How can a small protein grip a surface where greasy side chains sit beside charged, water-loving ones? This site on a phage tail protein from Aeromonadaceae poses that problem: leucine, isoleucine, methionine and proline share its loops with acidic residues and an arginine, next to short stretches of strand. A binder has to cover the nonpolar groups without burying charges that have no partner.

Target sequence: MNVTLNSVLLPDDLVWRDEFEWAPVEQVVTPTLSGALLVEETAKPEGRPLTLSGHCSRAKVQELKVLEAQVARLMTLTLLDGVARTVMWRRPGVVAMPLIEMADPEGGDPYALTLNLTEVTP

Starting design, a 92-residue minibinder: SREREAARIVREVEERGKDPEEFARLVKEVADEALERFEAALGAVDTRENRDLIAQARFMHRSLLEAAAKGKGGASARLLRRLQGFLEFTLQ

The binder faces the site with helices 3 and 4. All structures and binding effects here are computed, and none has been tested by experiment. Each variant is made from and compared with the current lead, which at first is the starting design.

## Variant 1: lysine and leucine

What does R48K/R78L do to the binder?

Result: The modelled interaction gets weaker. In the starting design, binder R48 on helix 3 lies near the like-charged target R17, while R78 on helix 4 rests against target M102. Lysine keeps the possible repulsion, and leucine gives up arginine's reach and charge. The variant has no reliable placement on the target, and the two effects cannot be separated.

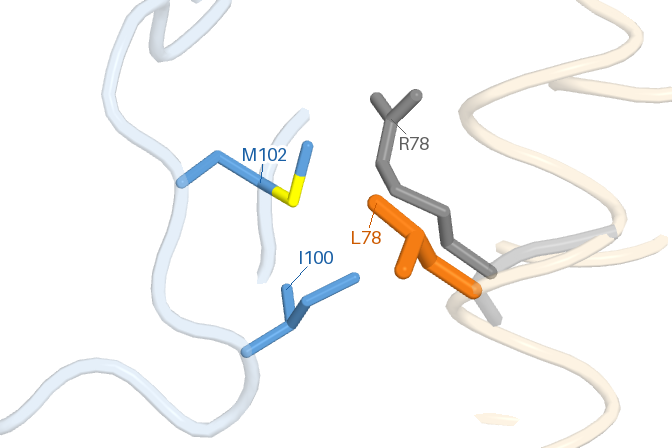
R78L near target I100 and M102, overlaid on the earlier pose, with the old side chain gray, the new one orange and target residues blue. These views use one predicted model apiece and draw its polar contacts as dashes; the text counts only contacts that most of the models share.

## Variant 2: asparagine at 78

How does R78N fare on its own?

Result: It is predicted to bind worse. Asparagine is polar but short and neutral, and may not reach target M102 as arginine does. The model cannot settle on a binding arrangement, so this remains an inference.

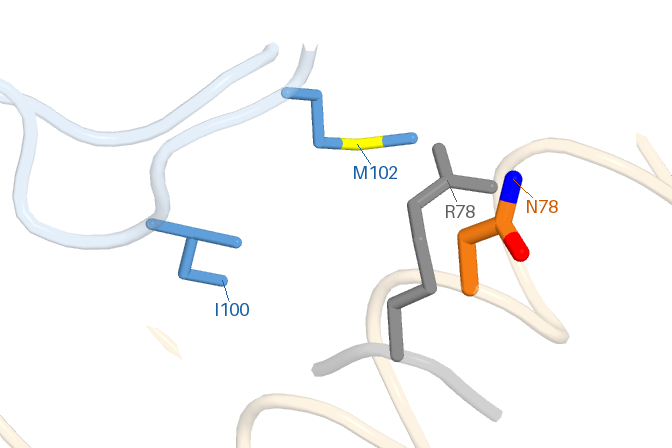
R78N beside target I100 and M102.

## Variant 3: valine at 78

Does R78V, a small nonpolar replacement, suit this position?

Result: It comes out behind in the prediction, again with uncertain docking. Valine might seem a natural neighbour for target M102, but it is short and its branched shape fits helices poorly. Since polar and nonpolar replacements both lose, arginine's length or charge probably matters.

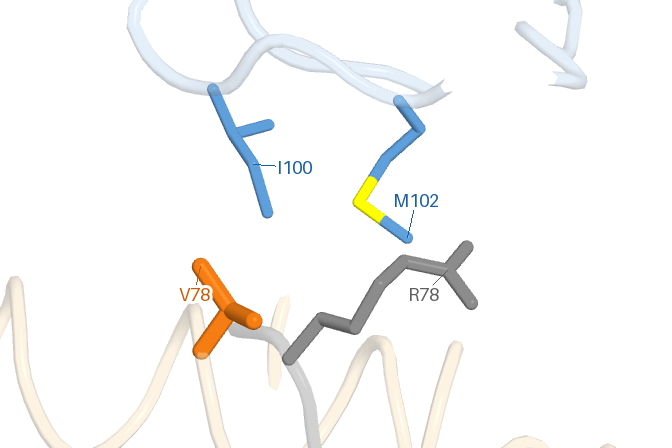
R78V beside target I100 and M102.

## Variant 4: glutamine and leucine

What follows from A55Q/F59L, both on helix 3?

Result: Predicted binding is reduced. In the current lead, binder A55 only grazes target H55, while F59 lies against target H55, C56 and P110. Leucine lacks the broad ring that spans them, and glutamine adds bulk nearby. Either could be responsible, and no dependable model of the complex emerges.

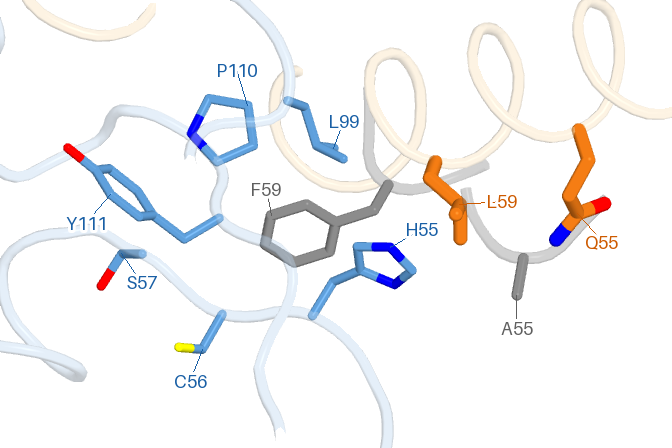
A55Q/F59L with target H55, C56, S57, L99, P110 and Y111.

## Variant 5: two tyrosines

How does the binder respond to D52Y/F59Y?

Result: The pair is expected to hurt. Tyrosine at binder position 52, on helix 3, cannot keep aspartate's salt bridge to target R17. At 59 the ring survives, but its new hydroxyl needs room and a hydrogen-bond partner. With the binder's placement in doubt, neither edit can be singled out.

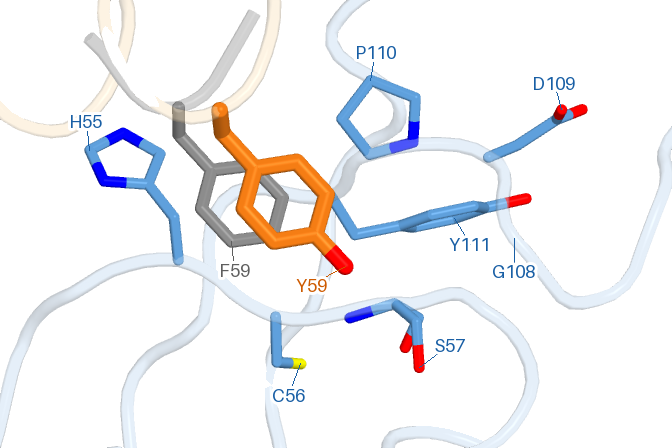
D52Y/F59Y, shown at position 59 with target H55, C56, S57, P110 and Y111.

## Variant 6: histidine at 59

Can F59H supply a different kind of ring?

Result: The variant is predicted to bind worse, and its position on the target is unresolved. Histidine is smaller and more polar than phenylalanine. This single edit suggests that the patch around target H55, C56 and P110 prefers a large nonpolar face.

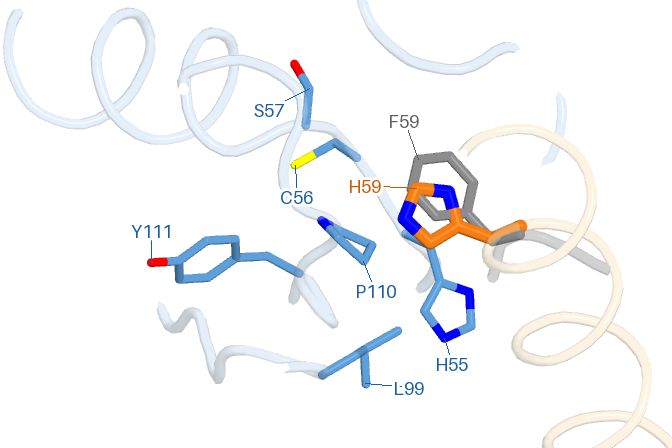
F59H overlaid on the earlier pose, near target H55, C56 and P110.

## Variant 7: isoleucine and methionine

What is the effect of V13I/S63M?

Result: The modelled interaction weakens. Binder V13, on helix 1, has no lasting contact with the target, whereas S63, on helix 3, sits against target P110. Methionine may crowd that spot, or isoleucine may disturb the binder's own packing. The predicted complex is too uncertain to tell.

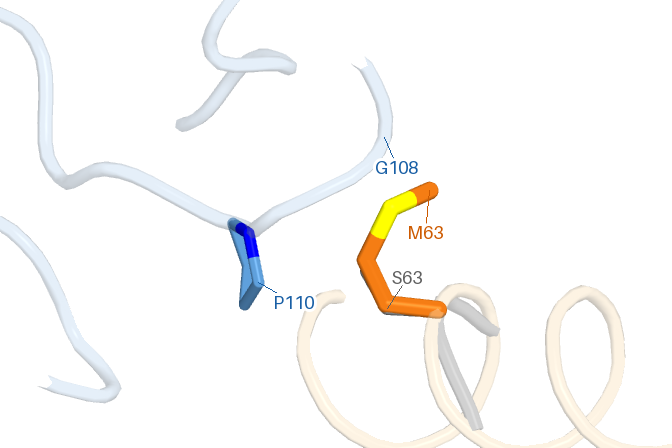
V13I/S63M, shown at position 63 on the earlier pose with target G108 and P110.

## Variant 8: alanine and phenylalanine

Where does S63A/L79F leave the design?

Result: It falls behind in the prediction. Binder S63 loses its hydroxyl beside target P110. L79, which touches target I100 and P110 from helix 4, becomes a bulkier ring that may not fit. No trustworthy docking is available to distinguish these costs.

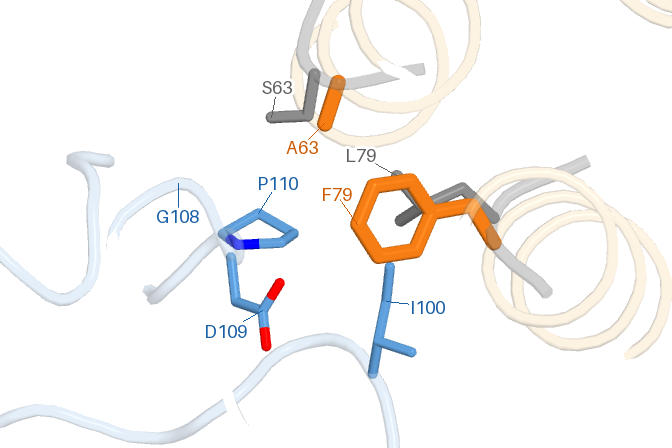
S63A/L79F with target I100, G108, D109 and P110.

## Variant 9: asparagine at 59

What happens with F59N alone?

Result: Predicted binding drops, with no well-defined bound arrangement. A small polar amide would cover little of target H55, C56 and P110. As with histidine, the likely cost is the loss of phenylalanine's nonpolar surface.

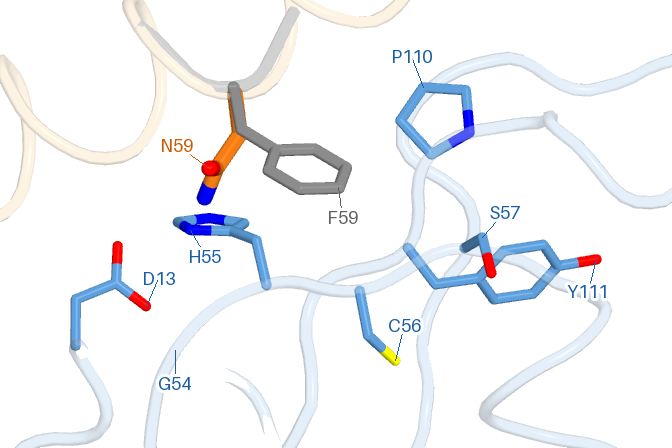
F59N overlaid on the earlier pose, near target H55, C56, S57 and P110.

## Variant 10: aspartate and asparagine

How does V45D/Q56N compare?

Result: The modelled interaction gets much stronger, and this variant becomes the current lead. Binder position 45 lies in a loop and makes no steady target contact before or after. On helix 3, N56 keeps glutamine's contact with target L99 and adds a hydrogen bond to target H55.

The binder also shifts on the site. Its M60 meets target L99, and its S63 and R78 hydrogen-bond to the backbone of target G108 and D104, respectively. Binder K72 loses its salt bridge to target E106, and L79 leaves target I100 and P110. The new seating may explain the gain, but neither edit has been isolated as its cause.

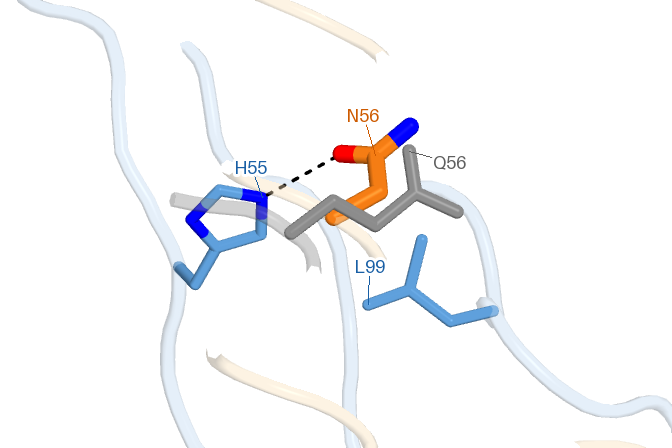
V45D/Q56N, shown at position 56 with target H55 and L99.

## Variant 11: glutamine at 71

What does the loop edit G71Q do?

Result: It is expected to help, and is carried into the current lead. Neither residue makes steady contact with the target, so contacts do not explain the gain. Replacing flexible glycine might steady the binder's loop between helices 3 and 4.

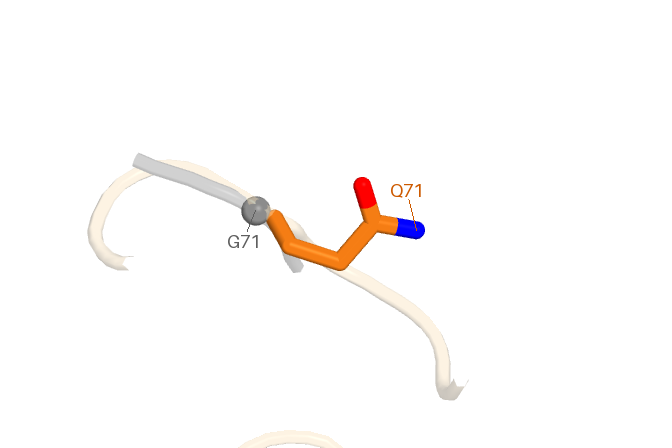
G71Q, with no target residue close enough to draw.

## Variant 12: proline at 44

Does A44P make a difference?

Result: Predicted binding is essentially unchanged, and the edit is set aside. This binder loop position has no persistent target contact as alanine or proline, and appears to tolerate proline's restricted backbone.

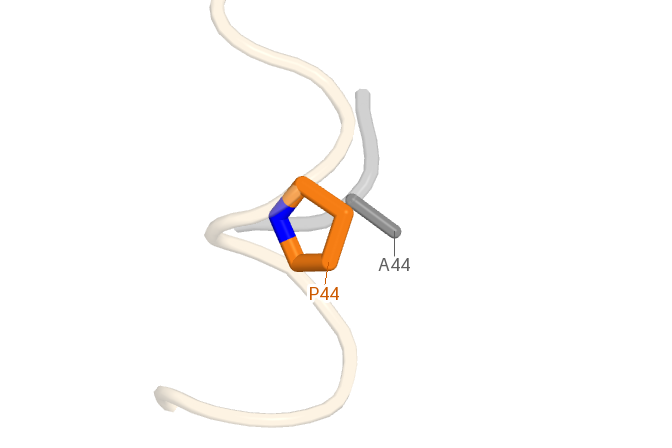
A44P, with no target residue close enough to draw.

## Variant 13: histidine and methionine

How does F59H/R78M fare in the current lead?

Result: It is predicted to bind far worse, and no convincing docking remains. In the lead, binder F59 covers target H55, C56, L99 and P110. R78 touches target M102, hydrogen-bonds to the D104 backbone and forms salt bridges with D104, E106 and D109. Methionine is long but cannot pair with those acids, while histidine makes the ring smaller and more polar. Both edits plausibly contribute.

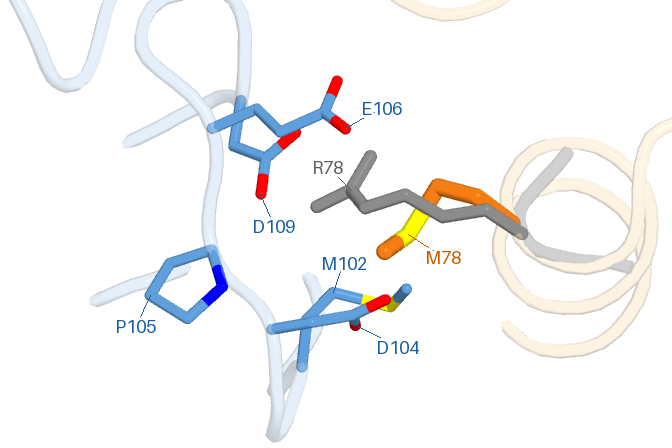
F59H/R78M, shown at position 78 on the earlier pose with target M102, D104, E106 and D109.

## Variant 14: proline at 75

What comes of A75P, in the loop before helix 4?

Result: The prediction is about level, so the current lead stands. Neither alanine nor proline holds a contact with the target here, and the binder seems to accommodate either.

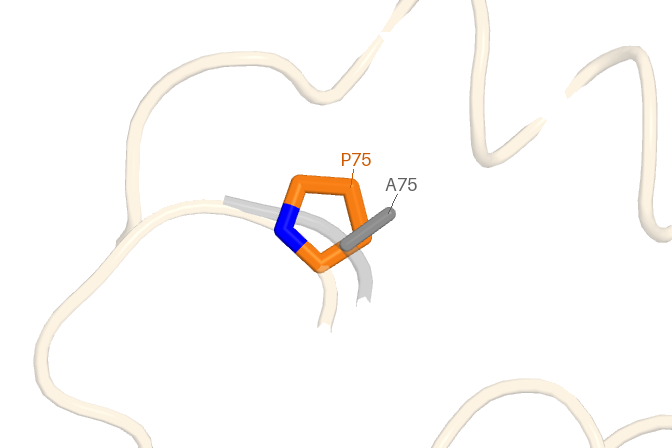
A75P, with no target residue close enough to draw.

## Variant 15: threonine at 55

What does A55T change?

Result: Predicted binding is reduced. Threonine, like alanine, only brushes target H55, so the contacts offer no explanation. One possibility is that its branched side chain suits binder helix 3 less well.

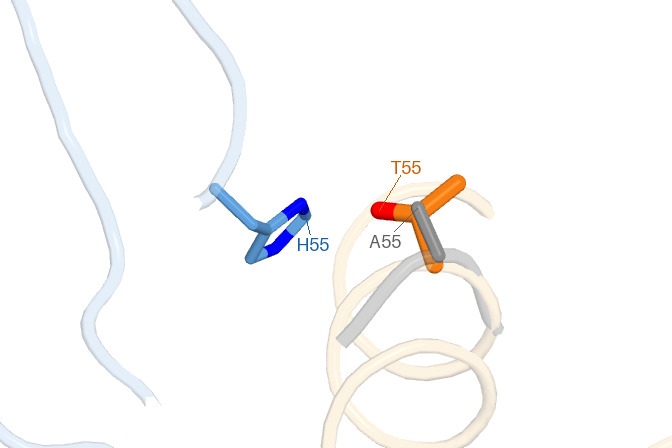
A55T beside target H55.

## Variant 16: phenylalanine and arginine

How does S63F/A67R, on helix 3, affect binding?

Result: The modelled interaction gets weaker despite new contacts. Binder F63 touches target I100, G108, D109 and P110, but gives up serine's hydrogen bond to the G108 backbone. R67 forms a salt bridge with target E106, where alanine had no steady contact. Meanwhile, binder R78 loses its contact with target M102 and its salt bridge to D109. The added bulk may disrupt more valuable interactions than it creates, though the edits are not tested separately.

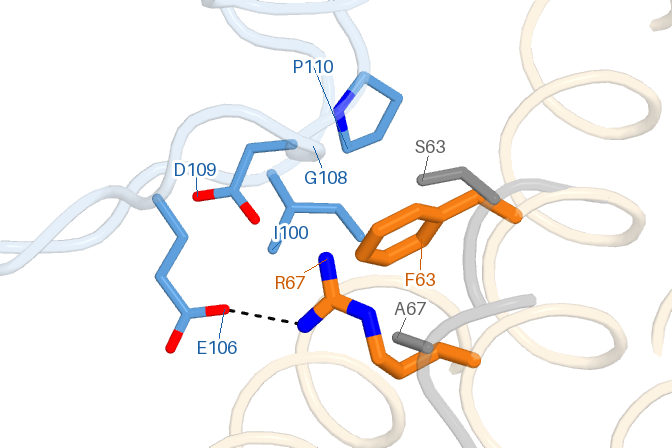
S63F/A67R with target I100, E106, G108, D109 and P110.

## Variant 17: proline and glutamine

What happens when A44P/N56Q is applied?

Result: The variant comes out ahead in the prediction and becomes the current lead. Binder P44 still has no steady target contact. Q56 gives up asparagine's hydrogen bond to target H55 and rests against both H55 and L99. Binder R82 gains contact with target P110, while F59 loses L99.

Because A44P alone made little difference, the restored glutamine probably drives the gain, perhaps through its longer reach. Its return also suggests that asparagine is not needed to maintain the advance made in variant 10.

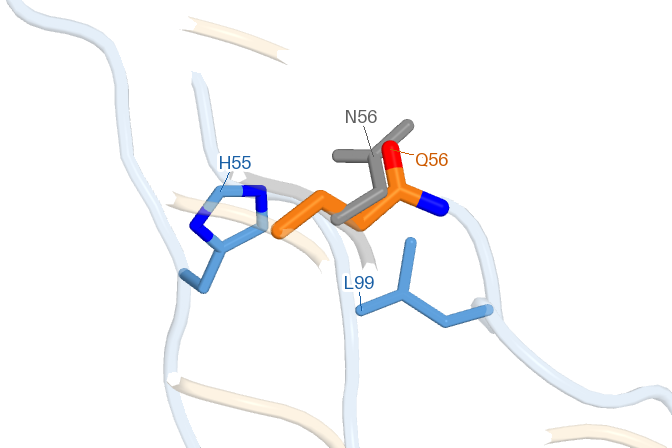
A44P/N56Q, shown at position 56 with target H55 and L99.

## Variant 18: glutamine at 78

Can R78Q stand in for arginine?

Result: It is expected to hurt, and is not kept. Binder Q78 retains contact with target M102 and E106 and the hydrogen bond to the D104 backbone, but loses the salt bridges to D104, E106 and D109. Binder R81 gains contact with target I100, while R82 leaves P110. With much of the local contact preserved, the missing positive charge is the likeliest cost.

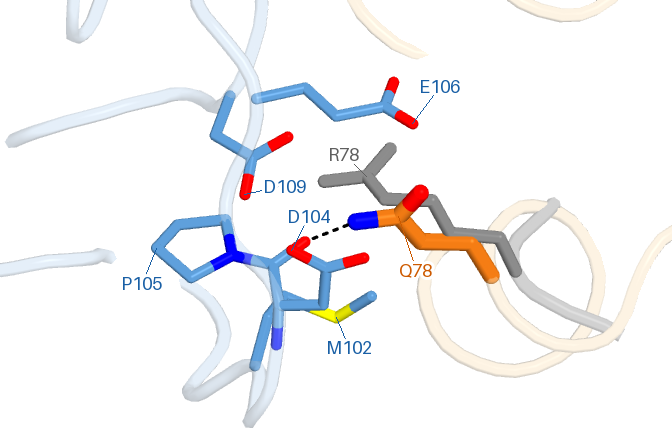
R78Q with target M102, D104, P105, E106 and D109.

## What this target wants

The best design overall is variant 17, which carries A44P/V45D/G71Q relative to the start. It is predicted to bind far better than the starting design, and its interface is modelled with confidence.

Final sequence: SREREAARIVREVEERGKDPEEFARLVKEVADEALERFEAALGPDDTRENRDLIAQARFMHRSLLEAAAKQKGGASARLLRRLQGFLEFTLQ

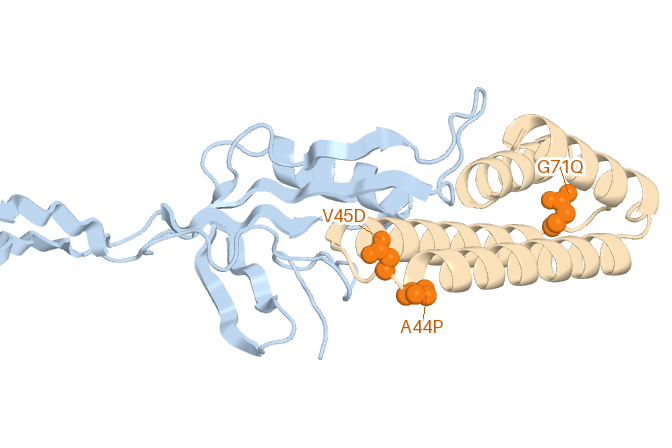
The final complex, with the target pale blue, the binder pale orange and side chains that differ from the start as orange spheres.

The predictions favor a nonpolar centre on binder helix 3. F59 supplies a broad ring for target H55, C56 and P110, supported by Q56 against H55 and L99 and M60 against L99 and I100. Beside them, alanine is preferred to threonine at 55, and the small S63 hydrogen-bonds to the target G108 backbone.

On helix 4, they favor a long, positive side chain at 78, where arginine pairs with target D104, E106 and D109. Binder R81 and R82 add contact with target M102, and R82 also reaches P110 and D109. Binder D52 pairs with target R17, although its value is never tested alone.

The models argue against smaller or more polar residues at 59, neutral residues at 78 and, less conclusively, bulk at 63. They also favor attention to the binder's loops: all the retained edits lie there without steady target contact, and may work by shaping how the helices meet the site.